The target was an AAA+ ATPase domain-containing protein from Lactobacillus, possibly a single domain of it. The site combined helices and loops, bringing basic, aromatic and aliphatic side chains together with exposed backbone. The binder was a 118-residue nanobody. All structures and binding effects described here were computed, and none was measured.

Target sequence: MKDVKVAAALSIKTYPDTCSIHKTCHLMGIDGKDPICPKCEQEKIEQEKVANVEKFKEKNIRGVLRRSSLVDDKDTFKCNFDSYNTQNGTIEAQIKQKARSIAGEYYLHPEKEFNSVLYGTPGTGKTHLSMAILKAVNENADPAQKCLFMNVESLFGKIKASFENPNSWWTVENVKDLFESVDLLVLDDLGTESAMRRQGDEASNFVQETLKEILDKQRRVIITTNLNSDQLNRVYNPKVVSRILRGSSGHVIDFSDVKDKRVLGF

Starting nanobody: EVQLVESGGGLVQPGGSLRLSCAASDYTYSIIIMGWYRQAPGKGREFVAAISSVGIANYADSVKGRFTISRDNSKNTVYLQMNSLRAEDTAVYYCAADLNVSSGYSYWGQGTQVTVSS

This is the structural model for those sequences.
Amino acid sequence: MKDVKVAAALSIKTYPDTCSIHKTCHLMGIDGKDPICPKCEQEKIEQEKVANVEKFKEKNIRGVLRRSSLVDDKDTFKCNFDSYNTQNGTIEAQIKQKARSIAGEYYLHPEKEFNSVLYGTPGTGKTHLSMAILKAVNENADPAQKCLFMNVESLFGKIKASFENPNSWWTVENVKDLFESVDLLVLDDLGTESAMRRQGDEASNFVQETLKEILDKQRRVIITTNLNSDQLNRVYNPKVVSRILRGSSGHVIDFSDVKDKRVLGF
Amino acid sequence: EVQLVESGGGLVQPGGSLRLSCAASDYTYSIIIMGWYRQAPGKGREFVAAISSVGIANYADSVKGRFTISRDNSKNTVYLQMNSLRAEDTAVYYCAADLNVSSGYSYWGQGTQVTVSS
């Protein structure tokens, strides 16, 4: 913030000339400096204050999305609604519009706690639209919201690595604290078939307890999964499934009839 | 590639203080976690402290209350304020970083020596 206060040793002079914008406002100045309009200067100070608040929000709140998210592919950060290509009258267009509606509900109602589930065939745009929702909230929420994206396989890979090597930041408690500290969370690619069966019963039990604890602490979660409802109930115990589906009535998007977009180069 | 450069090591008497810094020099990726590990002669590498980009910190029990980790995201720099230093804190201190894209491993600096002796 620029300090416009003049030291007591300086003499301030009012000129007969007026401001070209504030035509009733006489210019003021000190020796050796160009005269200024007091109203223009006040407006400039107000604009600088607004700009500084916006820089703080961008750096410390909106920047969380790119700084603290964990993706398996950096191109995920490029995804938005405009880059999800659709033709009018298609299922993809309906899915995109539903995703926009969910995004609006998250950023217009920051106190509303509900999960969303994007499920269906791999390569159909679930991850793309989950990031698009997250970005729309990140850009449009007032007050600003902290948004976080977490690829589930990558996350649990970090947590498991911390058990067998030198301790690390990736403890269950730190991850829970991180997830509780944000306003909207994407859990991407939940229930990947290989991740749930890699270490047998130990890995599956640990993942389920961790998910249960996370979903108790963060109540605004967008979940993407290749699993349908029957498969979710087979992979996870009822307490975890209940938490995944909390508040999800009207917030579920089925991608089962969408063509694989990765193959088509969209 | 991320490159990590540590500084601030040196010789200090027991009960003294040092401040370590580690700056990251690559802008291609964001760094989720920055932290410190240490290795004394003849011993394995030991976790000291780490901090996320949102300020959530984790400390080894042996340093809680004496060491403070902090981070300046605009400079991609992590700091370790080490107070009430003891002889057992003598080690090479390594900076480590985890990126926002899963690469399967942490990035490491070359290390800075901290020696606590009379």
């Amino acid at each position: 913030m620029k300090d416009v206060k003049v030291a007591a040793a300086l003499s301030i002079k009012t000129y007969p000339d007026t401001c070209s914008i504030h035509k009733t406002c006489h210019l003021m100045g000190i020796d050796g400096k160009d005269p200024i309009c007091p109203k223009c200067e006040q407006e400039k100070i107000e604009q600088e204050k607004v700009a500084n608040v916006e820089k703080f929000k961008e750096k410390n709140i909106r920047g969380v999305l790119r700084r603290s998210s964990l993706v398996d592919d950096k191109d995920t950060f490029k995804c938005n609604f405009d880059s999800y290509n659709t033709q009018n009258g298609t299922i993809e267009a309906q899915i995109k519009q539903k995703a926009r509606s969910i995004a609006g509900e998250y950023y217009l109602h920051p106190e509303k706690e509900f999960n969303s589930v994007l499920y269906g065939t791999p390569g159909t745009g679930k991850t793309h639209l989950s990031m698009a929702i997250l970005k729309a909230v990140n850009e449009n929420a007032d007050p600003a919201q902290k948004c976080l994206f977490m690829n589930v396989e990558s996350l649990f890979g970090k947590i498991k690595a911390s058990f067998e090597n030198p301790n690390s930041w990736w403890t269950v408690e730190n991850v829970k604290d991180l997830f509780e500290s944000v306003d909207l969370l994407v859990l991407d690619d939940l229930g990947t078939e290989s991740a749930m069966r890699r270490q047998g019963d130990e890995a599956s039990n640990f993942v389920q307890e961790t998910l249960k604890e996370i979903l108790d602490k963060q109540r605004r979660v967008i979940i993407t999964t290749n699993l349908n409802s029957d498969q979710l109930n087979r992979v996870y115990n009822p307490k975890v499934v209940s938490r995944i589906l909390r508040g999800s009535s009207g917030h579920v998007i089925d991608f089962s009839d969408v063509k694989d977009k990765r193959v088509l180069g969209f | 590639e991320v490159q990590l450069v540590e500084s601030g090591g040196g010789l200090v008497q027991p009960g003294g203080s040092l401040r370590l810094s580690c700056a990251a020099s690559d802008y291609t990726y964001s760094i989720i976690i920055m932290g410190w590990y240490r290795q004394a002669p003849g011993k394995g590498r030991e976790f000291v402290a780490a901090i996320s980009s949102v300020g959530i910190a984790n400390y080894a029990d042996s340093v809680k209350g004496r060491f403070t980790i902090s981070r300046d995201n605009s400079k991609n720099t992590v700091y370790l304020q080490m107070n009430s230093l003891r002889a057992e804190d003598t080690a090479v201190y390594y900076c480590a970083a985890d990126l926002n894209v899963s690469s399967g491993y942490s990035y490491w600096g070359q290390g800075t020596q901290v020696t606590v002796s009379s």

Residues are numbered sequentially along each chain, not by an antibody scheme. Mutations always refer to the binder, and each trial was compared with the parent, the best design up to that point.

Trial 1 examined S53P/D98E/N100D. Ser53 in CDR2 had hydrogen-bonded to target Ser68. In CDR3, Asp98 had engaged target Lys158 and Trp170, and Asn100 the backbone of target Arg66 and Val71. Predicted binding was diminished. Pro53 kept only packing contacts, Glu98 reached Trp170 without a salt bridge to Lys158, and Asp100 merely grazed the target. Neither proline nor aspartate offers a side-chain hydrogen-bond donor, which may have contributed.

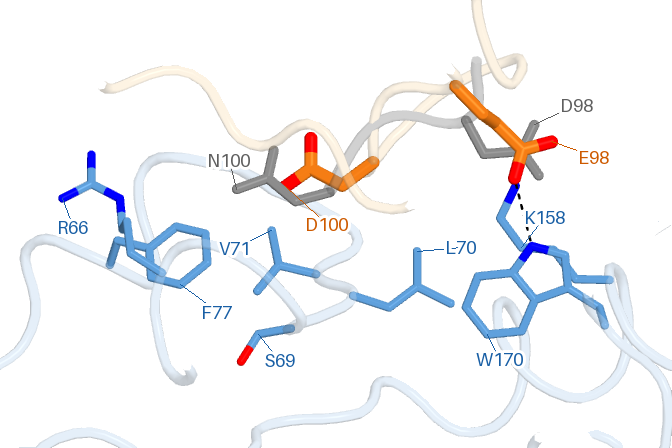
N100D and D98E near target Arg66, Val71, Lys158 and Trp170, with old side chains in gray, new ones in orange and target residues in blue. Here and below, any dashes link polar atoms that lie close in one sampled model; the text follows the consensus of the predictions, so the two can differ.

Trial 2 introduced S30Q into CDR1, where serine had bonded to the backbone of target Arg66 and touched Arg67. The computed affinity was improved. Gln30 gave up the hydrogen bond but lay against both arginines, so its greater length may have covered more of their side chains. The variant became the parent.

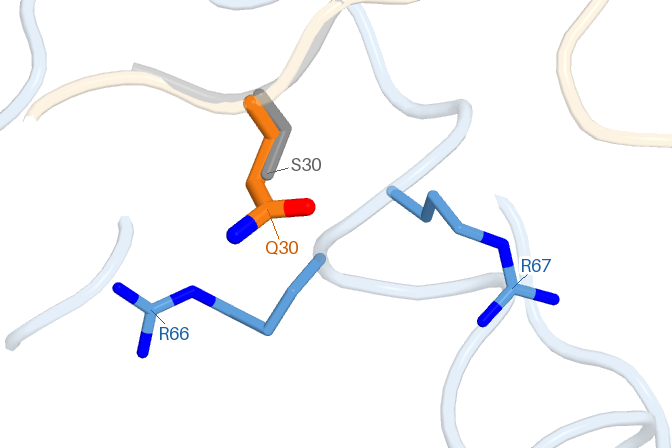
S30Q beside target Arg66 and Arg67.

Trial 3 placed I51F/S52Y/A57W in CDR2. Ser52 had rested against target Trp169, while Ile51 and Ala57 had only brushed it. The variant was predicted to bind far less strongly than the parent. It could not be placed reliably on the target, so its contacts were unknown. The added aromatic rings may have crowded Trp169 or distorted the loop.

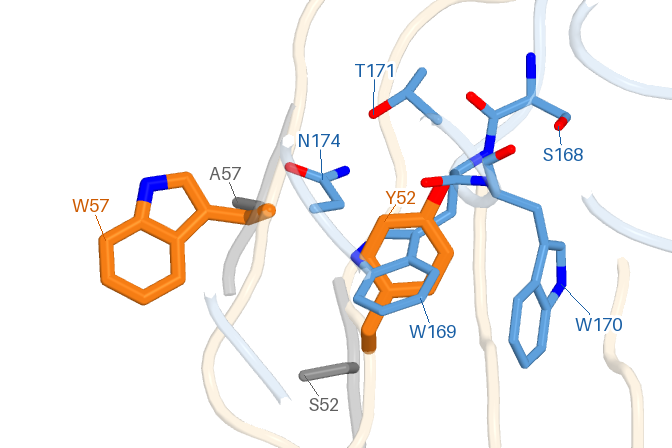
S52Y and A57W, laid onto the parent's pose, near target Trp169, Trp170 and Asn174.

Trial 4 combined Y29D/I32N/S102A. In CDR1, Tyr29 had touched target Lys74, and Ile32 target Ser68 and Trp170. Ser102 in CDR3 had paired its backbone with that of target Val71. Modelled binding was improved. Asp29 lay against target Arg66, and Asn32 bonded to the backbone of target Ser68 and Ser69. Ala102 kept the pairing and added contact with target Leu70 and Ser154, although Gln30 left the arginines. An amide facing exposed backbone and an acid beside arginine were plausible gains, but neither was isolated. All three mutations were carried forward.

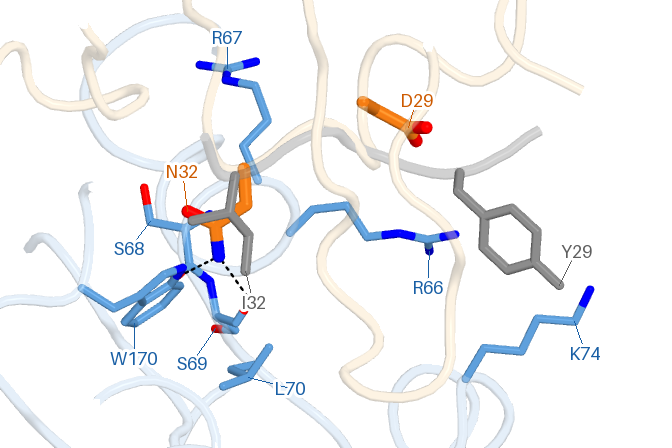
I32N and Y29D near target Arg66, Ser68, Ser69 and Lys74.

Trial 5 tested N32I/S52F, replacing the asparagine bonded to the backbone of target Ser68 and Ser69 and the serine beside target Trp169. This binder was expected to bind far less avidly than the parent, and no dependable binding mode emerged. Isoleucine could not supply the amide's hydrogen bonds, but earlier designs had accommodated it. Suspicion therefore also fell on the ring at position 52, as in trial 3.

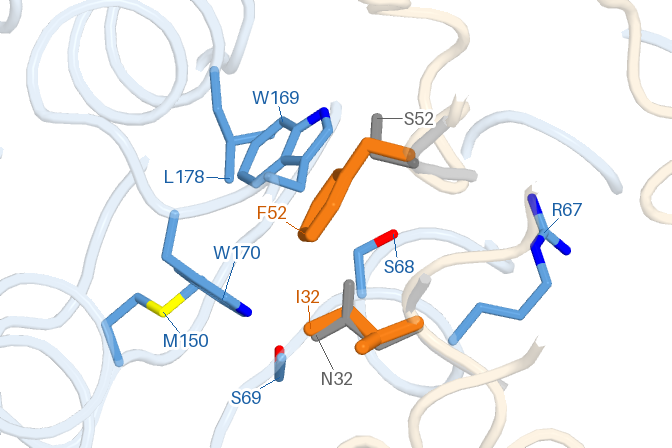
N32I and S52F near target Ser68, Ser69, Trp169 and Trp170.

Trial 6 changed CDR3 by N100Q/V101H. Asn100 had bonded to the backbone of target Arg66 and Val71 and touched Phe77, while Val101 lay against target Val71 and Lys74. The predicted outcome was a steep decline. Gln100 kept the Arg66 bond and Phe77 contact but lost the pairing with Val71, and His101 touched the same residues as valine. Binder Asn32 also lost its bonds to the target backbone, suggesting that larger side chains in CDR3 unsettled CDR1.

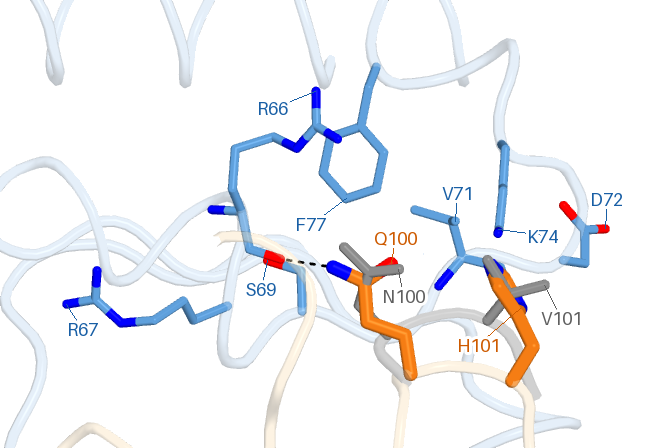
N100Q and V101H near target Arg66, Val71, Lys74 and Phe77.

Trial 7 examined I31E/I56L/N100D. Ile31 had skimmed target Arg67, and Asn100 had held the backbone of target Arg66 and Val71. Ile56 in CDR2 had bonded through its backbone to target Trp169 and nestled among Trp169, Asn174, Asp177 and Leu178. Computed binding was greatly diminished, and the complex was too uncertain for contacts to be assigned. Asp100 had already engaged poorly in trial 1, and leucine's different branching may have fitted badly at position 56.

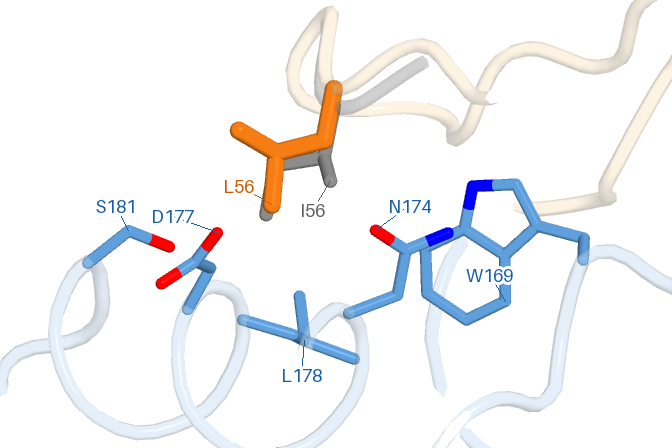
I56L, laid onto the parent's pose, among target Trp169, Asn174, Asp177 and Leu178.

Trial 8 introduced N32Q/N58L. Asn32 had bonded to the backbone of target Ser68 and Ser69, and Asn58 in CDR2 to that of target Ser168. The predicted affinity was severely compromised. Gln32 preserved its predecessor's bonds, and binder Asp98 gained links to target Lys158 and Trp170. Leu58, however, touched target Trp169 without hydrogen bonding, and binder Val101 and Ala102 lost packing against target Val71 and Leu70. Those losses may have mattered, though the contacts did not explain so large a drop.

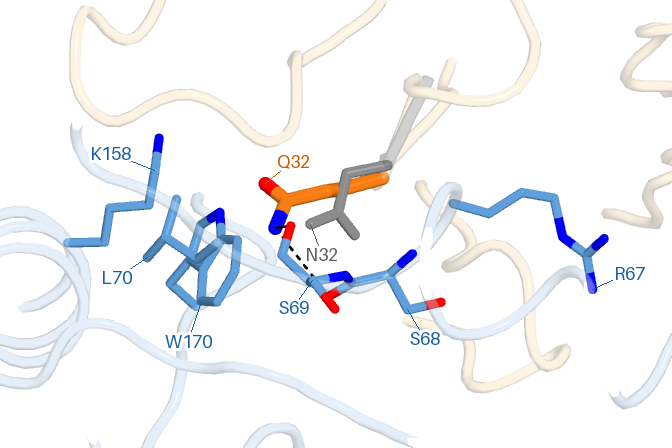
N32Q near target Arg67, Ser68, Ser69 and Trp170.

Trial 9 paired S52N/D98E. Ser52 had lain against target Trp169, and Asp98 had no stable partner in this parent. The variant appeared in the models to bind more strongly than the parent. Asn52 stayed against Trp169, while Glu98 formed a salt bridge with target Lys158 and a hydrogen bond with Trp170. Glutamate's extra reach may have helped, although it had missed Lys158 alongside the other mutations of trial 1. Both mutations were retained.

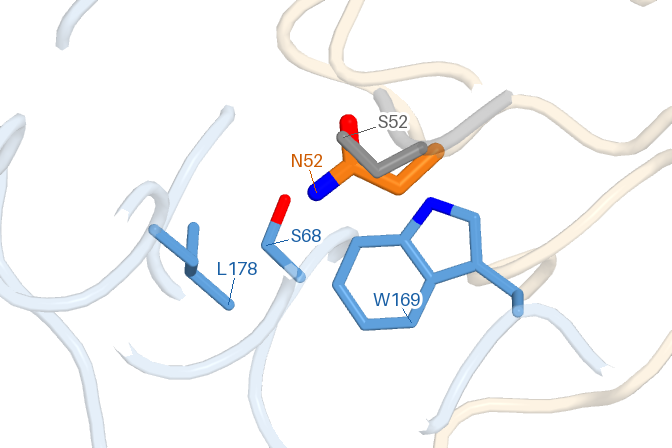
S52N near target Ser68, Trp169 and Leu178.

Trial 10 tested N58E alone. Asn58 had hydrogen-bonded to the backbone of target Ser168 and to target Asn174. Predicted binding was impaired. Glu58 kept a bond to Asn174 and touched target Trp169, but lost Ser168. An amide can donate a hydrogen bond to a backbone carbonyl whereas a carboxylate cannot, which probably explained the difference.

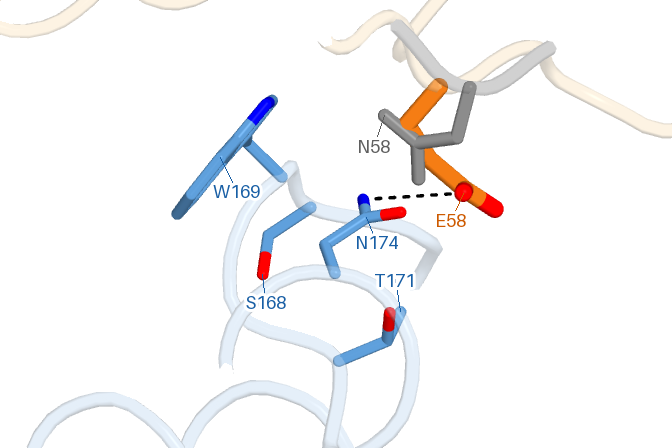
N58E near target Ser168, Trp169 and Asn174.

Trial 11 shortened side chains with N32G/I33V/N58S. Asn32 had bonded to target Ser68 and Ser69, Ile33 in CDR1 had spanned target Trp169 and Trp170, and Asn58 had linked target Ser168 and Asn174. This binder was expected to bind less avidly than the parent. Gly32 made only a backbone bond to target Arg67, Val33 no longer reached Trp170, and Ser58 held only Asn174. Each replacement seemed too short to do its predecessor's whole job.

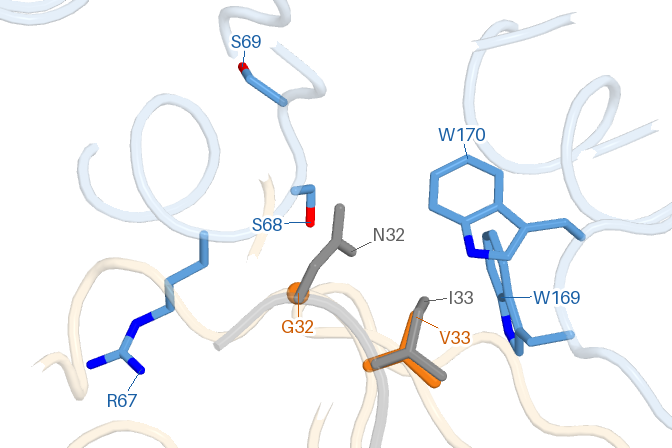
N32G and I33V near target Arg67, Ser68, Ser69, Trp169 and Trp170.

Trial 12 made the changes N32Y/S53G. Both original residues had touched target Arg67 and bonded to Ser68, with Asn32 also bonding to Ser69. The computed outcome was a sharp decline. Tyr32 kept the Ser68 bond and touched target Trp170 but lost the Ser69 bond, while Gly53 made only a backbone bond to Arg67. Binder Glu98 lost its bond to Trp170, and Asn100 its contact with target Phe77. The ring may have displaced its neighbours, and glycine removed a useful hydroxyl.

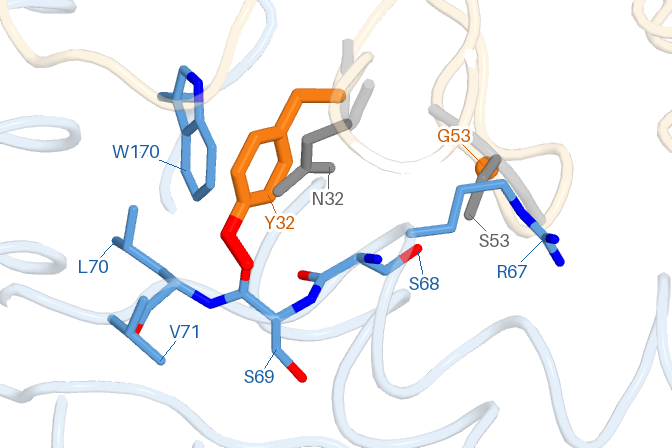
N32Y and S53G near target Arg67, Ser68, Ser69 and Trp170.

Trial 13 examined D29G/V54T. Asp29 had by then formed a salt bridge with target Arg66, and Val54 in CDR2 had rested on target Val64. Modelled binding was strongly diminished. Gly29 found no lasting partner, and Thr54 only skirted target Ser181. The binder shifted, and its Asn32 came away from target Ser68 and Ser69. The charge pair and the nonpolar contact may both have helped hold the orientation.

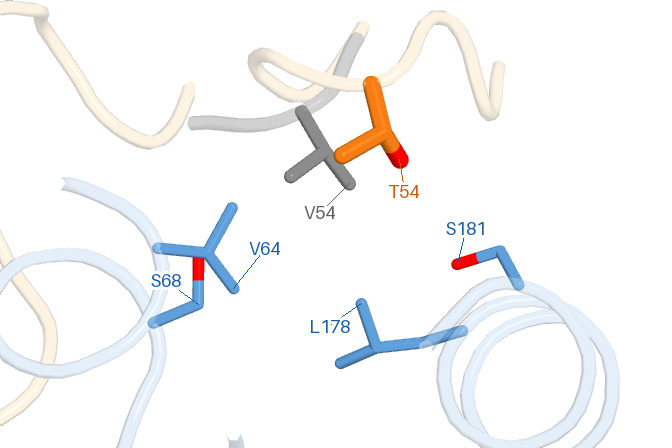
V54T near target Val64, Leu178 and Ser181.

Trial 14 introduced I31Y/I51Y/N58S. The isoleucines had made marginal contact with target Arg67 and Trp169, respectively, and Asn58 had bonded to target Ser168 and Asn174. The predicted affinity was heavily compromised. Both tyrosines stayed peripheral, Ser58 made no hydrogen bond, and binder Asn32 lost its bond to target Ser68. New bonds from binder Asn52 and Ser53 did not compensate. Serine again seemed too short at position 58, and the rings may have disturbed their loops.

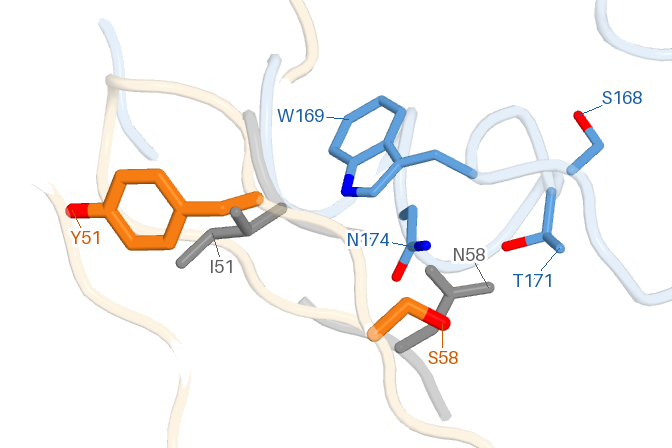
N58S and I51Y near target Ser168, Trp169 and Asn174.

Trial 15 combined D29E/A102G. Asp29 had paired with target Arg66, while Ala102 had touched target Leu70 and Ser154 and bonded to the backbone of Val71. The variant was predicted to bind less strongly than the parent. Glu29 switched its salt bridge to target Lys74, and Gly102 retained only faint contacts. Glycine's missing methyl group and greater flexibility probably loosened CDR3, though the change of salt bridge may also have counted.

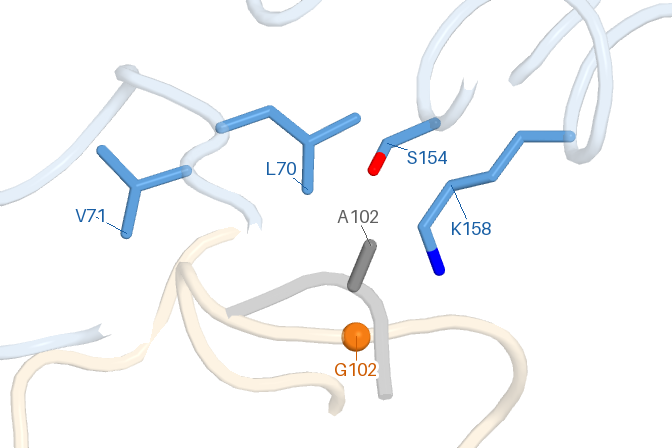
A102G near target Leu70, Val71, Ser154 and Lys158.

The best design overall came from trial 9 and carried Y29D/S30Q/I32N/S52N/D98E/S102A. It was predicted to bind far better than the starting nanobody, with a confidently modelled interface.

Final sequence: EVQLVESGGGLVQPGGSLRLSCAASDYTDQINIMGWYRQAPGKGREFVAAINSVGIANYADSVKGRFTISRDNSKNTVYLQMNSLRAEDTAVYYCAAELNVASGYSYWGQGTQVTVSS

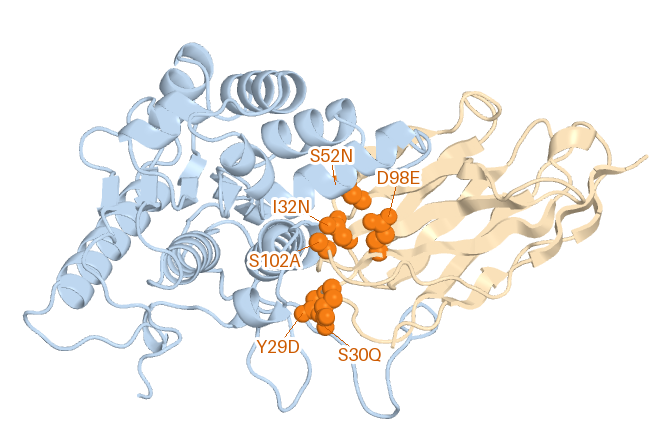
The final complex, with the target in pale blue, the binder in pale orange and side chains that differ from the start as orange spheres.

Taken together, the predictions favored a binder that hydrogen-bonded to the exposed backbone from target Arg66 to Val71, using Asn32, Asn100 and the main chain of Ala102, with Ser53 also bonding to target Ser68. Around target Trp169 and Trp170, they favored isoleucine at binder positions 33 and 56, a compact polar residue at 52, and Asn58 linking target Ser168 and Asn174. Binder Asp29 and Glu98 supplied acids for target Arg66 and Lys158, while Val54, Val101 and Ala102 provided small nonpolar contacts. Gln30 helped when introduced but made no steady contact in the final model.

The predictions disfavored added aromatic bulk in CDR1 and CDR2, glycine in place of contacting side chains, and every replacement tried for Asn58 or Asn100. Because most mutations were tested in groups, these preferences were best supported at positions 30 and 58, which were also changed alone.